The starting design was a 68-residue minibinder that lay against its target, a four helix bundle protein from the PVC group, mainly through its first and third helices. All structures and binding outcomes were computed rather than measured.

Target: MEEKRHVLSSDSSERIFGKHSGFRKLRAYQLAELCYDFTCRFCELYIPPKDRHHDQMVQAARSGFQNIREGSELSATTKKLELNLTNVARGSLGELHKDYKKYLERKHLPLWETENATLFGEARNLRPESLAEAAGWINRSDRQQSREERAANLGAVLSAQAHYLVEKLLARQAEDFESDGGFSDRLYKARTNHRQNGQNGKGE

Starting design: RFSPAQKDKIIAIAERLVEQLAGINSKMKKKAQAELKKYLEDNPVDSLDDAEDLFDFAIYLFEIARRR

Co-folded model of the target and the binder:
Amino acid sequence: MEEKRHVLSSDSSERIFGKHSGFRKLRAYQLAELCYDFTCRFCELYIPPKDRHHDQMVQAARSGFQNIREGSELSATTKKLELNLTNVARGSLGELHKDYKKYLERKHLPLWETENATLFGEARNLRPESLAEAAGWINRSDRQQSREERAANLGAVLSAQAHYLVEKLLARQAEDFESDGGFSDRLYKARTNHRQNGQNGKGE
Amino acid sequence: RFSPAQKDKIIAIAERLVEQLAGINSKMKKKAQAELKKYLEDNPVDSLDDAEDLFDFAIYLFEIARRR
Repeated sequence: MEEKRHVLSSDSSERIFGKHSGFRKLRAYQLAELCYDFTCRFCELYIPPKDRHHDQMVQAARSGFQNIREGSELSATTKKLELNLTNVARGSLGELHKDYKKYLERKHLPLWETENATLFGEARNLRPESLAEAAGWINRSDRQQSREERAANLGAVLSAQAHYLVEKLLARQAEDFESDGGFSDRLYKARTNHRQNGQNGKGE
Repeated sequence: RFSPAQKDKIIAIAERLVEQLAGINSKMKKKAQAELKKYLEDNPVDSLDDAEDLFDFAIYLFEIARRR
């Protein structure tokens, strides 16, 4: 026997809306967008426009938040495409994190994650909510590390934190997909009709 | 089955994914955009399965261009 519930108009709308289109409230989206703002500023200051790393980093950061937004917009149509786009965002933030670490390596600057646990902890605990807050921390350096070193290490931290939050978002989306009657009965690669390239392995 | 508006949105998002190559691989971007255009001419997007195939292909184009 099922009890009929009273439907609340405004609460029901917000619940449905937040379930399918509330991406602006997602911590993963907010941090990914901050990573984009931060990375644009970082590249303006430290990577010449002619250096291909400039556009590579900016584009990876853009992909990090933009695909979360667009995946959320598709969620009412297809949860599987939402998963696909969130996974692209996750991969792009992973590449951005590697780009910051490679920057430090190229500049012969220490990566705090492996070379200075105290400074790494400080950066991880900063949790800036705006570009201005992050910039303030970088510019207030105690003069033991350059602004460049502090900026690149904070960028590595922020991109790793964003990557982690997007992984959690992706895991939750996968659970919601299965709970909503979506079946995980197919691997994406089981649908194998991409004749262009990497799918040619099926021709065996 | 998708409505025309849903189909247009799905296609637009796939095109935007390939567009994200701008500035990184401009030559590869033009090539990937041409490949996507040809794919869409040959493969109508009428079902969820078609949409999934489209995104598998668009993501593939994006990933090979990003790796160079």

On the binder's first helix, K9 contacted target E73, I13 rested on target E70 and L74, R16 formed a salt bridge with target E70, and Q20 made hydrogen bonds further along. On its third helix, L48, E52, F55, I59 and F62 covered the target between T78 and V88, and R66 reached target E95. All mutations were in the binder, and each trial began from the running best.

Trial 1 introduced A51L+I59T+Y60F. A51 had grazed target L81, I59 had rested on target N84 and V88, and Y60 had brushed target Q196 and N197. Following these mutations, the binder was predicted to bind less tightly, and the starting design was kept. No reliable pose emerged. Polar threonine may have covered target V88 poorly, but its effect was not isolated.

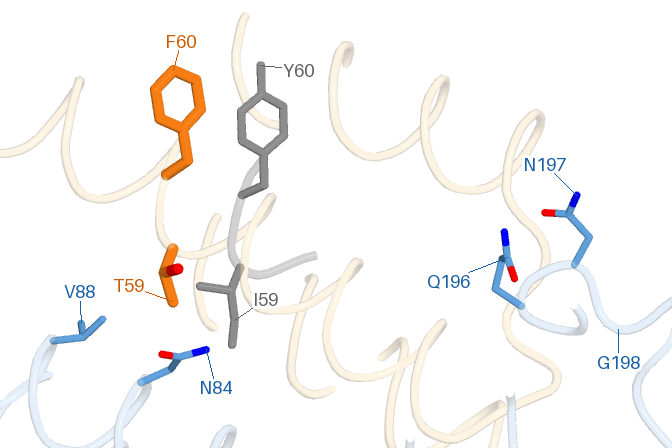
I59T and Y60F near target N84, V88, Q196 and N197, with old side chains in gray, new ones in orange and target residues in blue. Each close-up shows one of several predicted models, with close polar atoms joined by dashes; the text follows the consensus of the predictions, so the two can differ.

Trial 2 tested L48F+D49M+F55Y. L48 had touched target T78, D49 had formed a salt bridge with target R191, and F55 had lain against target L81 and L85. The combination was predicted to hinder binding and was dropped. The variant could not be placed with confidence. Removing a charge pair and bringing a hydroxyl toward leucines were both possible costs.

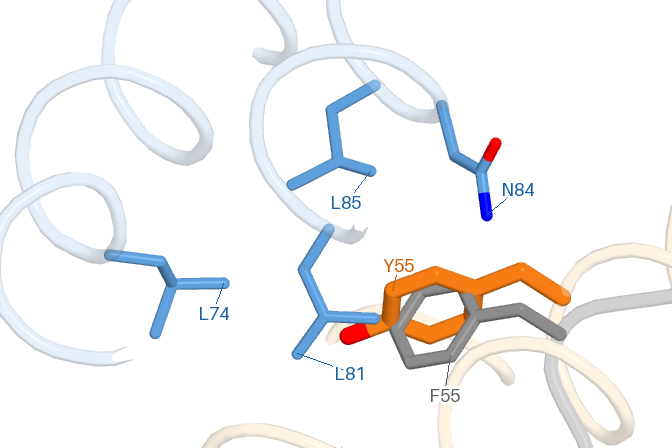
F55Y beside target L74, L81, N84 and L85.

Trial 3 made R1Q+Q6L+Q20D. R1 had lacked a stable contact, Q6 had skimmed target T77, and Q20 had touched target S63 and hydrogen-bonded to Q59 and N67. The variant was predicted to bind better and became the running best. In a shifted pose, L6 packed against target T77, which binder F2 left, and binder L17 gained target L85. Q1 stayed free, and D20 only brushed target Q59 and Q66. The new nonpolar packing may have outweighed the lost hydrogen bonds.

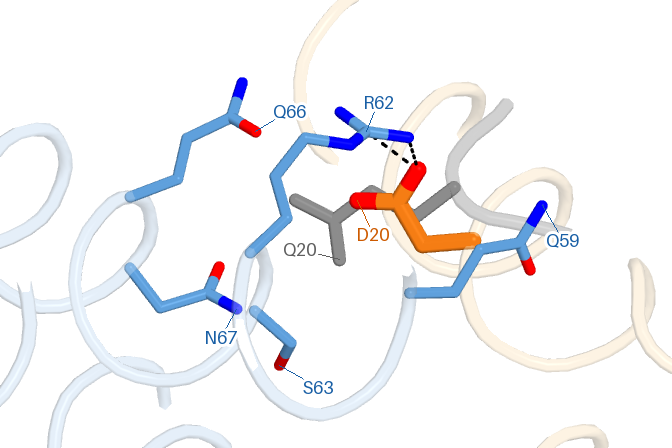
Q20D near target Q59, R62, S63, Q66 and N67.

Trial 4 combined D20L+A51W+R66Y. D20 had lightly touched target Q59 and Q66, A51 had grazed target L81, and R66 had leaned on target E95. With these mutations, the binder was expected to bind far less tightly, and they were discarded. No dependable pose was obtained. Tryptophan may have crowded target L81, and tyrosine removed a positive charge beside acidic target E95.

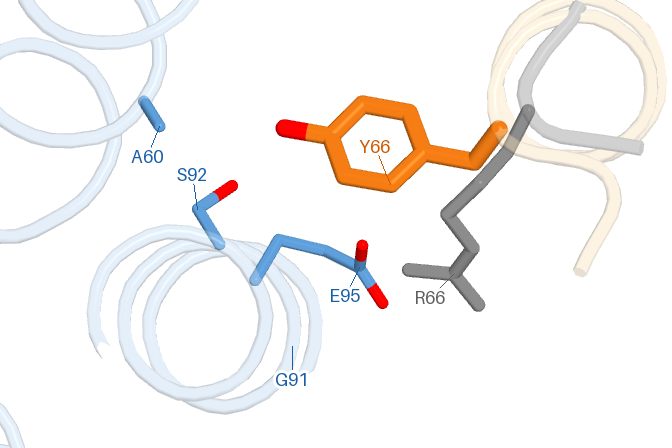
R66Y near target G91, S92 and E95, with the variant laid onto the earlier design's pose.

Trial 5 introduced L17Q+L48H+F55T. L17 had contacted target L85, L48 target T78, and F55 target L81 and L85. In the prediction, the set greatly hindered binding, so the running best stood. The new contacts could not be assigned. Each mutation replaced a hydrophobic side chain with a more polar one, which probably left the target's leucines without a suitable partner.

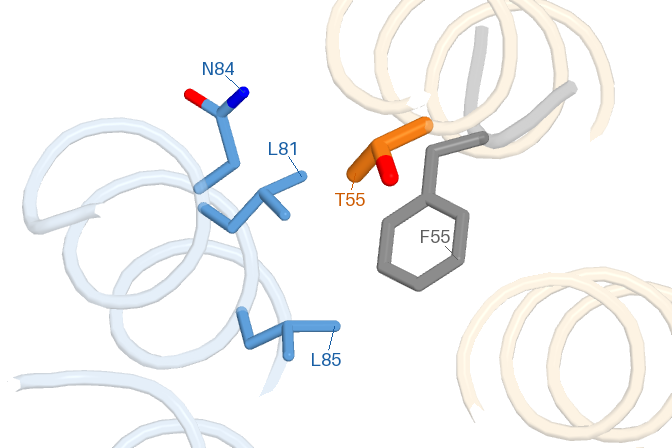
F55T beside target L81, N84 and L85.

Trial 6 tested I24Q+F55W+Y60L. I24 had rested on target Q56, F55 on target L81 and L85, and Y60 on target G203. The variant was modelled as binding worse and was set aside. W55 kept both leucines, while Q24 and L60 only grazed target R52 and R191, respectively. The binder shifted, its D56 forming a salt bridge with target K80 and its I59 leaving target V88. The charge pair apparently did not compensate for the lost packing.

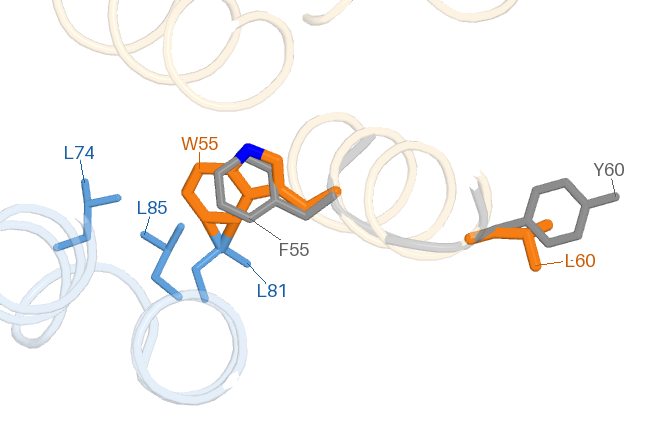
F55W and Y60L with target L74, L81 and L85, the old binder laid onto the new pose.

Trial 7 made A51I+E52D+F55V. All three original residues had touched target L81, A51 only faintly, with E52 also on target K80 and F55 on target L85. Following the change, predicted binding was weaker, and it was not kept. The pose moved: I51 found no stable partner, D52 brushed target T78, and V55 retained only target L81. Binder D56 paired with target K80, but binder R66 lost target E95. The shorter side chains at 52 and 55 may have covered too little surface.

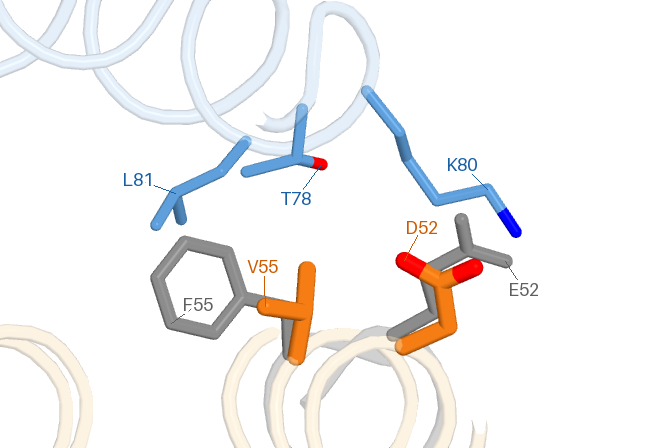
E52D and F55V near target T78, K80 and L81, with the old binder laid onto the new pose.

Trial 8 combined D53E+F55W+R66N. D53 had made no lasting contact, F55 had covered target L81 and L85, and R66 had met target E95. For this binder, the mutations were computed to hinder binding and were dropped. E53 stayed free, W55 held both leucines, and N66 scarcely reached target E95. The pose shifted, again pairing binder D56 with target K80, while binder I13 left target E70. Loosened contacts on both helices were a plausible cause.

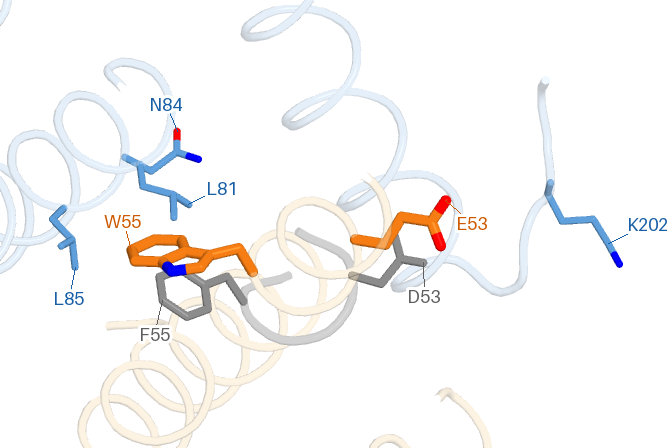
F55W and D53E with target L81, N84, L85 and K202.

Trial 9 introduced S3T+D56E+F62M. In the running best, neither S3 nor F62 had a consistent contact, and D56 had grazed target N84. The variant was predicted to bind better and was carried forward. M62 settled on target V88, E56 brushed target K80 and H194, and T3 remained free. Flexible methionine may have fitted against the valine more easily than a rigid ring, although it was not tested alone.

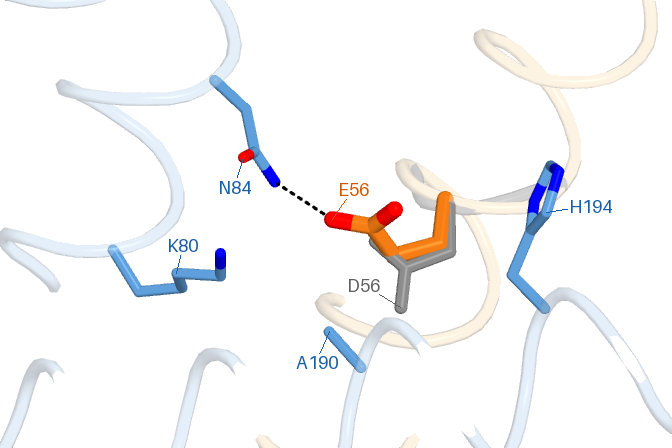
D56E near target K80, N84, A190 and H194, with the old binder laid onto the new pose.

Trial 10 tested A22G, at a loop residue that had no stable target contact. Following this mutation, the binder was expected to bind more tightly, and it became the running best. G22 lightly touched target D55, Q56 and Q59, and neighbouring binder G23 gained backbone hydrogen bonds to target R52 and D55. Glycine allows backbone angles that alanine disfavors, which probably let the loop approach the target.

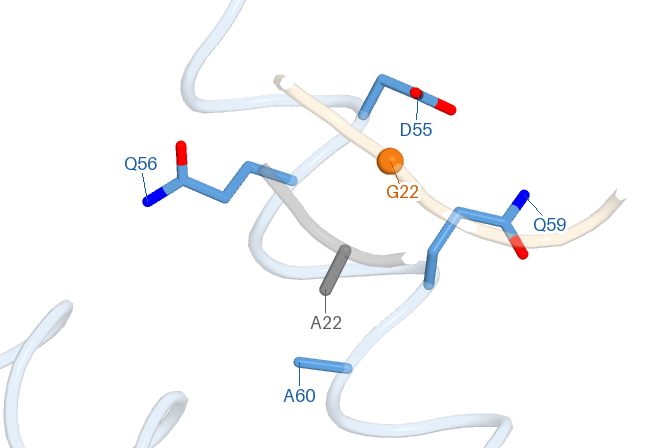
A22G near target D55, Q56, Q59 and A60.

Trial 11 made I10V+E19S+R66K. I10 had packed against target L81, E19 had lacked a regular partner, and R66 by then only skimmed target S92. The set was predicted to help binding and was retained. K66 lay against target E95 and formed a salt bridge with it, V10 grazed target L74 and L81, and S19 stayed free. The charge pair was the likeliest contributor, though the three effects were not separated.

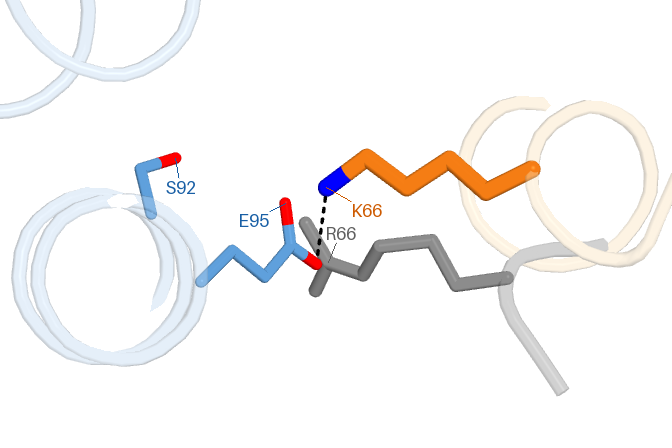
R66K beside target S92 and E95.

Trial 12 combined D20E+A51I+E52W. D20 had brushed target Q59, R62 and Q66, A51 had grazed target L81, and E52 had lain along target K80 and L81. The variant was modelled as binding far worse and was discarded. Its placement was uncertain. Two bulkier neighbours at 51 and 52 may have prevented the third helix from seating.

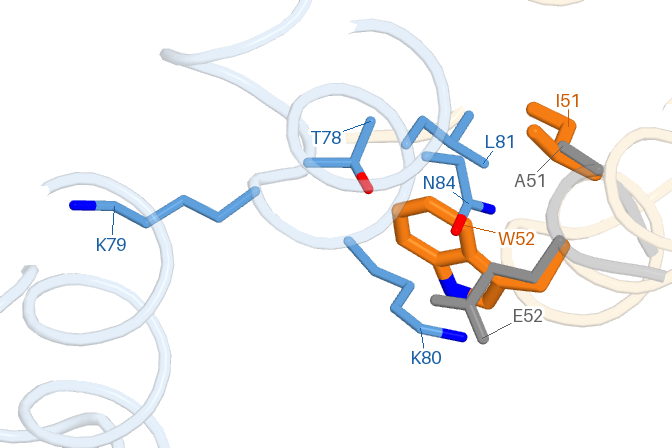
E52W and A51I near target T78, K80, L81 and N84, with the variant laid onto the earlier design's pose.

Trial 13 introduced K9Y+E56Q+K66S. K9 had been in slight contact with target E73 and E56 with target K80, while K66 had paired with target E95. With these mutations, computed binding was less tight, and the running best stood. In an altered pose, Y9 met target I16, F17 and L74 and hydrogen-bonded to target E73. Binder Q56 touched target L187, and binder L6 moved from target T77 to F17. S66 had no partner, suggesting that the added packing failed to offset the lost salt bridge.

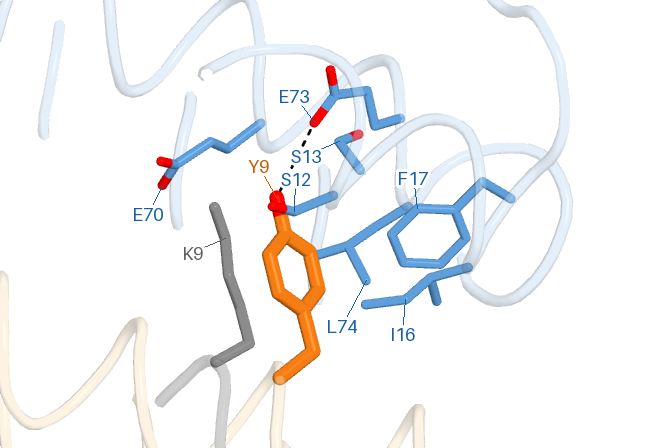
K9Y among target I16, F17, E70, E73 and L74.

Trial 14 tested F55I, where the ring had spanned target L74, L81 and L85. The mutation was predicted to be roughly binding-neutral, and F55 was kept. I55 reached only target L81, and binder L6, L17 and K66 lost their packing against target T77, L85 and E95, respectively. Binder E52 gained a hydrogen bond to target T78 and binder M62 regained target V88, which may have balanced those losses.

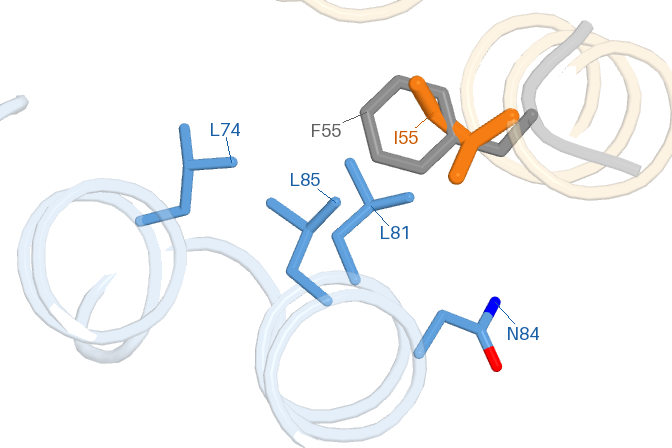
F55I beside target L74, L81, N84 and L85.

Trial 15 made L6E+K9I+F55I. L6 had rested on target T77, K9 had skimmed target E73, and F55 had covered target L74, L81 and L85. The variant was expected to bind worse and was dropped. E6 met target F17, I9 met target I16 and F17, I55 held target L81, and binder E52 again hydrogen-bonded to target T78. Since F55I alone had been about neutral, the first-helix mutations were the likelier cause, perhaps through placing a carboxylate against a nonpolar ring.

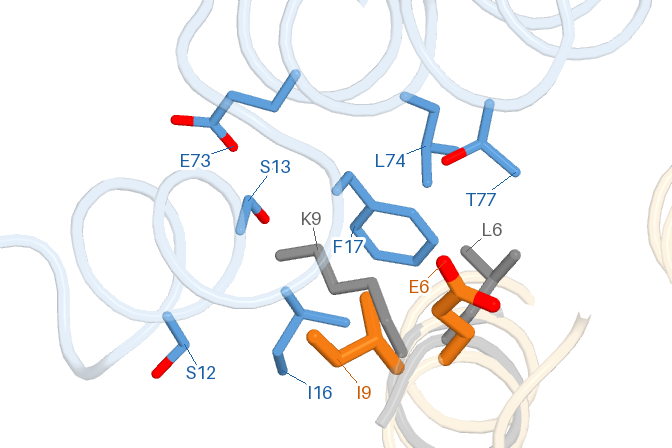
K9I and L6E near target I16, F17, E73 and T77.

Trial 16 combined I13V+D20L+G23E. I13 had contacted target E70 and L85, D20 had brushed target Q59, R62 and Q66, and the G23 backbone had hydrogen-bonded to target D55. Following these mutations, predicted binding was far weaker, and they were not kept. V13 retained only target L85, and L20 met target R62 and S63. E23 preserved the hydrogen bond but brought its negative charge against target D55, a likely source of repulsion. As the pose moved, binder L17 gained target V88 and binder K66 lost target E95.

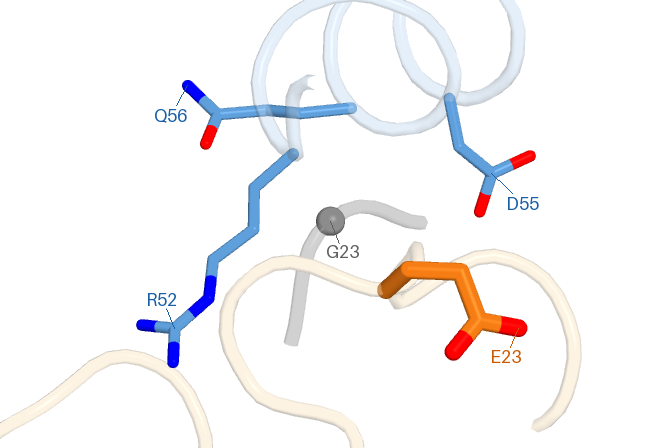
G23E beside target R52, D55 and Q56.

Trial 17 introduced D20H+A51V+E52D. D20 had lightly touched target Q59, R62 and Q66, A51 had grazed target L81, and E52 had spanned target K80 and L81. The set was computed to hinder binding severely and was discarded. H20 rested on target Q59, V51 still only grazed target L81, and D52 kept just target K80. The binder shifted, separating its L48, F55 and K66 from target T78, L74 and E95, respectively. These losses suggested that the third helix had been unseated along its length.

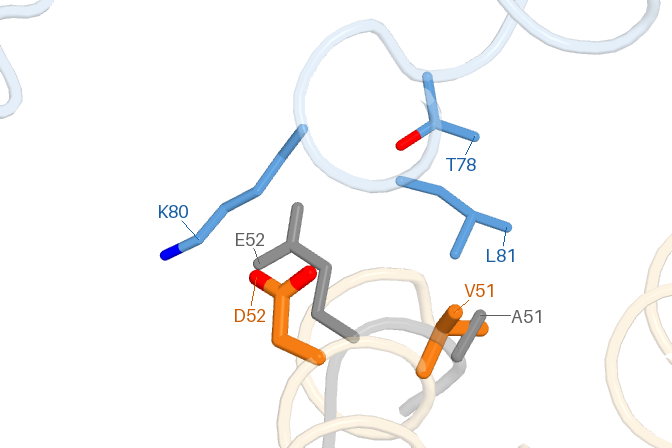
E52D and A51V near target T78, K80 and L81.

The overall best design came from trial 11 and was predicted to bind far better than the start, with a confidently modelled interface. It carried R1Q+S3T+Q6L+I10V+E19S+Q20D+A22G+D56E+F62M+R66K.

Final design: QFTPALKDKVIAIAERLVSDLGGINSKMKKKAQAELKKYLEDNPVDSLDDAEDLFEFAIYLMEIAKRR

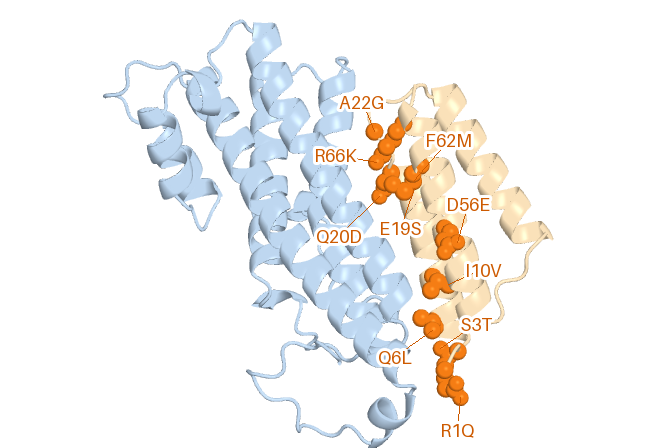
The final complex, with the target in pale blue, the binder in pale orange and side chains that differ from the start as orange spheres.

The predictions favored a hydrophobic binder face over target L74, L81, L85 and V88, supplied by I13, L17, F55 and I59 and extended by L6 and L48 onto target T77 and T78. Binder position 55 accepted phenylalanine or isoleucine. Polar contacts bordered this face: binder R16 paired with target E70 and hydrogen-bonded to target N67, binder E52 stretched along target K80 and L81, and binder K66 paired with target E95. Glycines at binder positions 22 and 23 suited a close backbone approach to target D55, and A22G was the only gain traced to a single mutation.

The predictions disfavored variants that enlarged binder A51, replaced D20 or E52, removed the positive charge at 66, put tryptophan at 55, made the hydrophobic face polar, or set an acidic side chain beside target D55. Because these changes always came with others, each was a likely liability rather than a demonstrated one.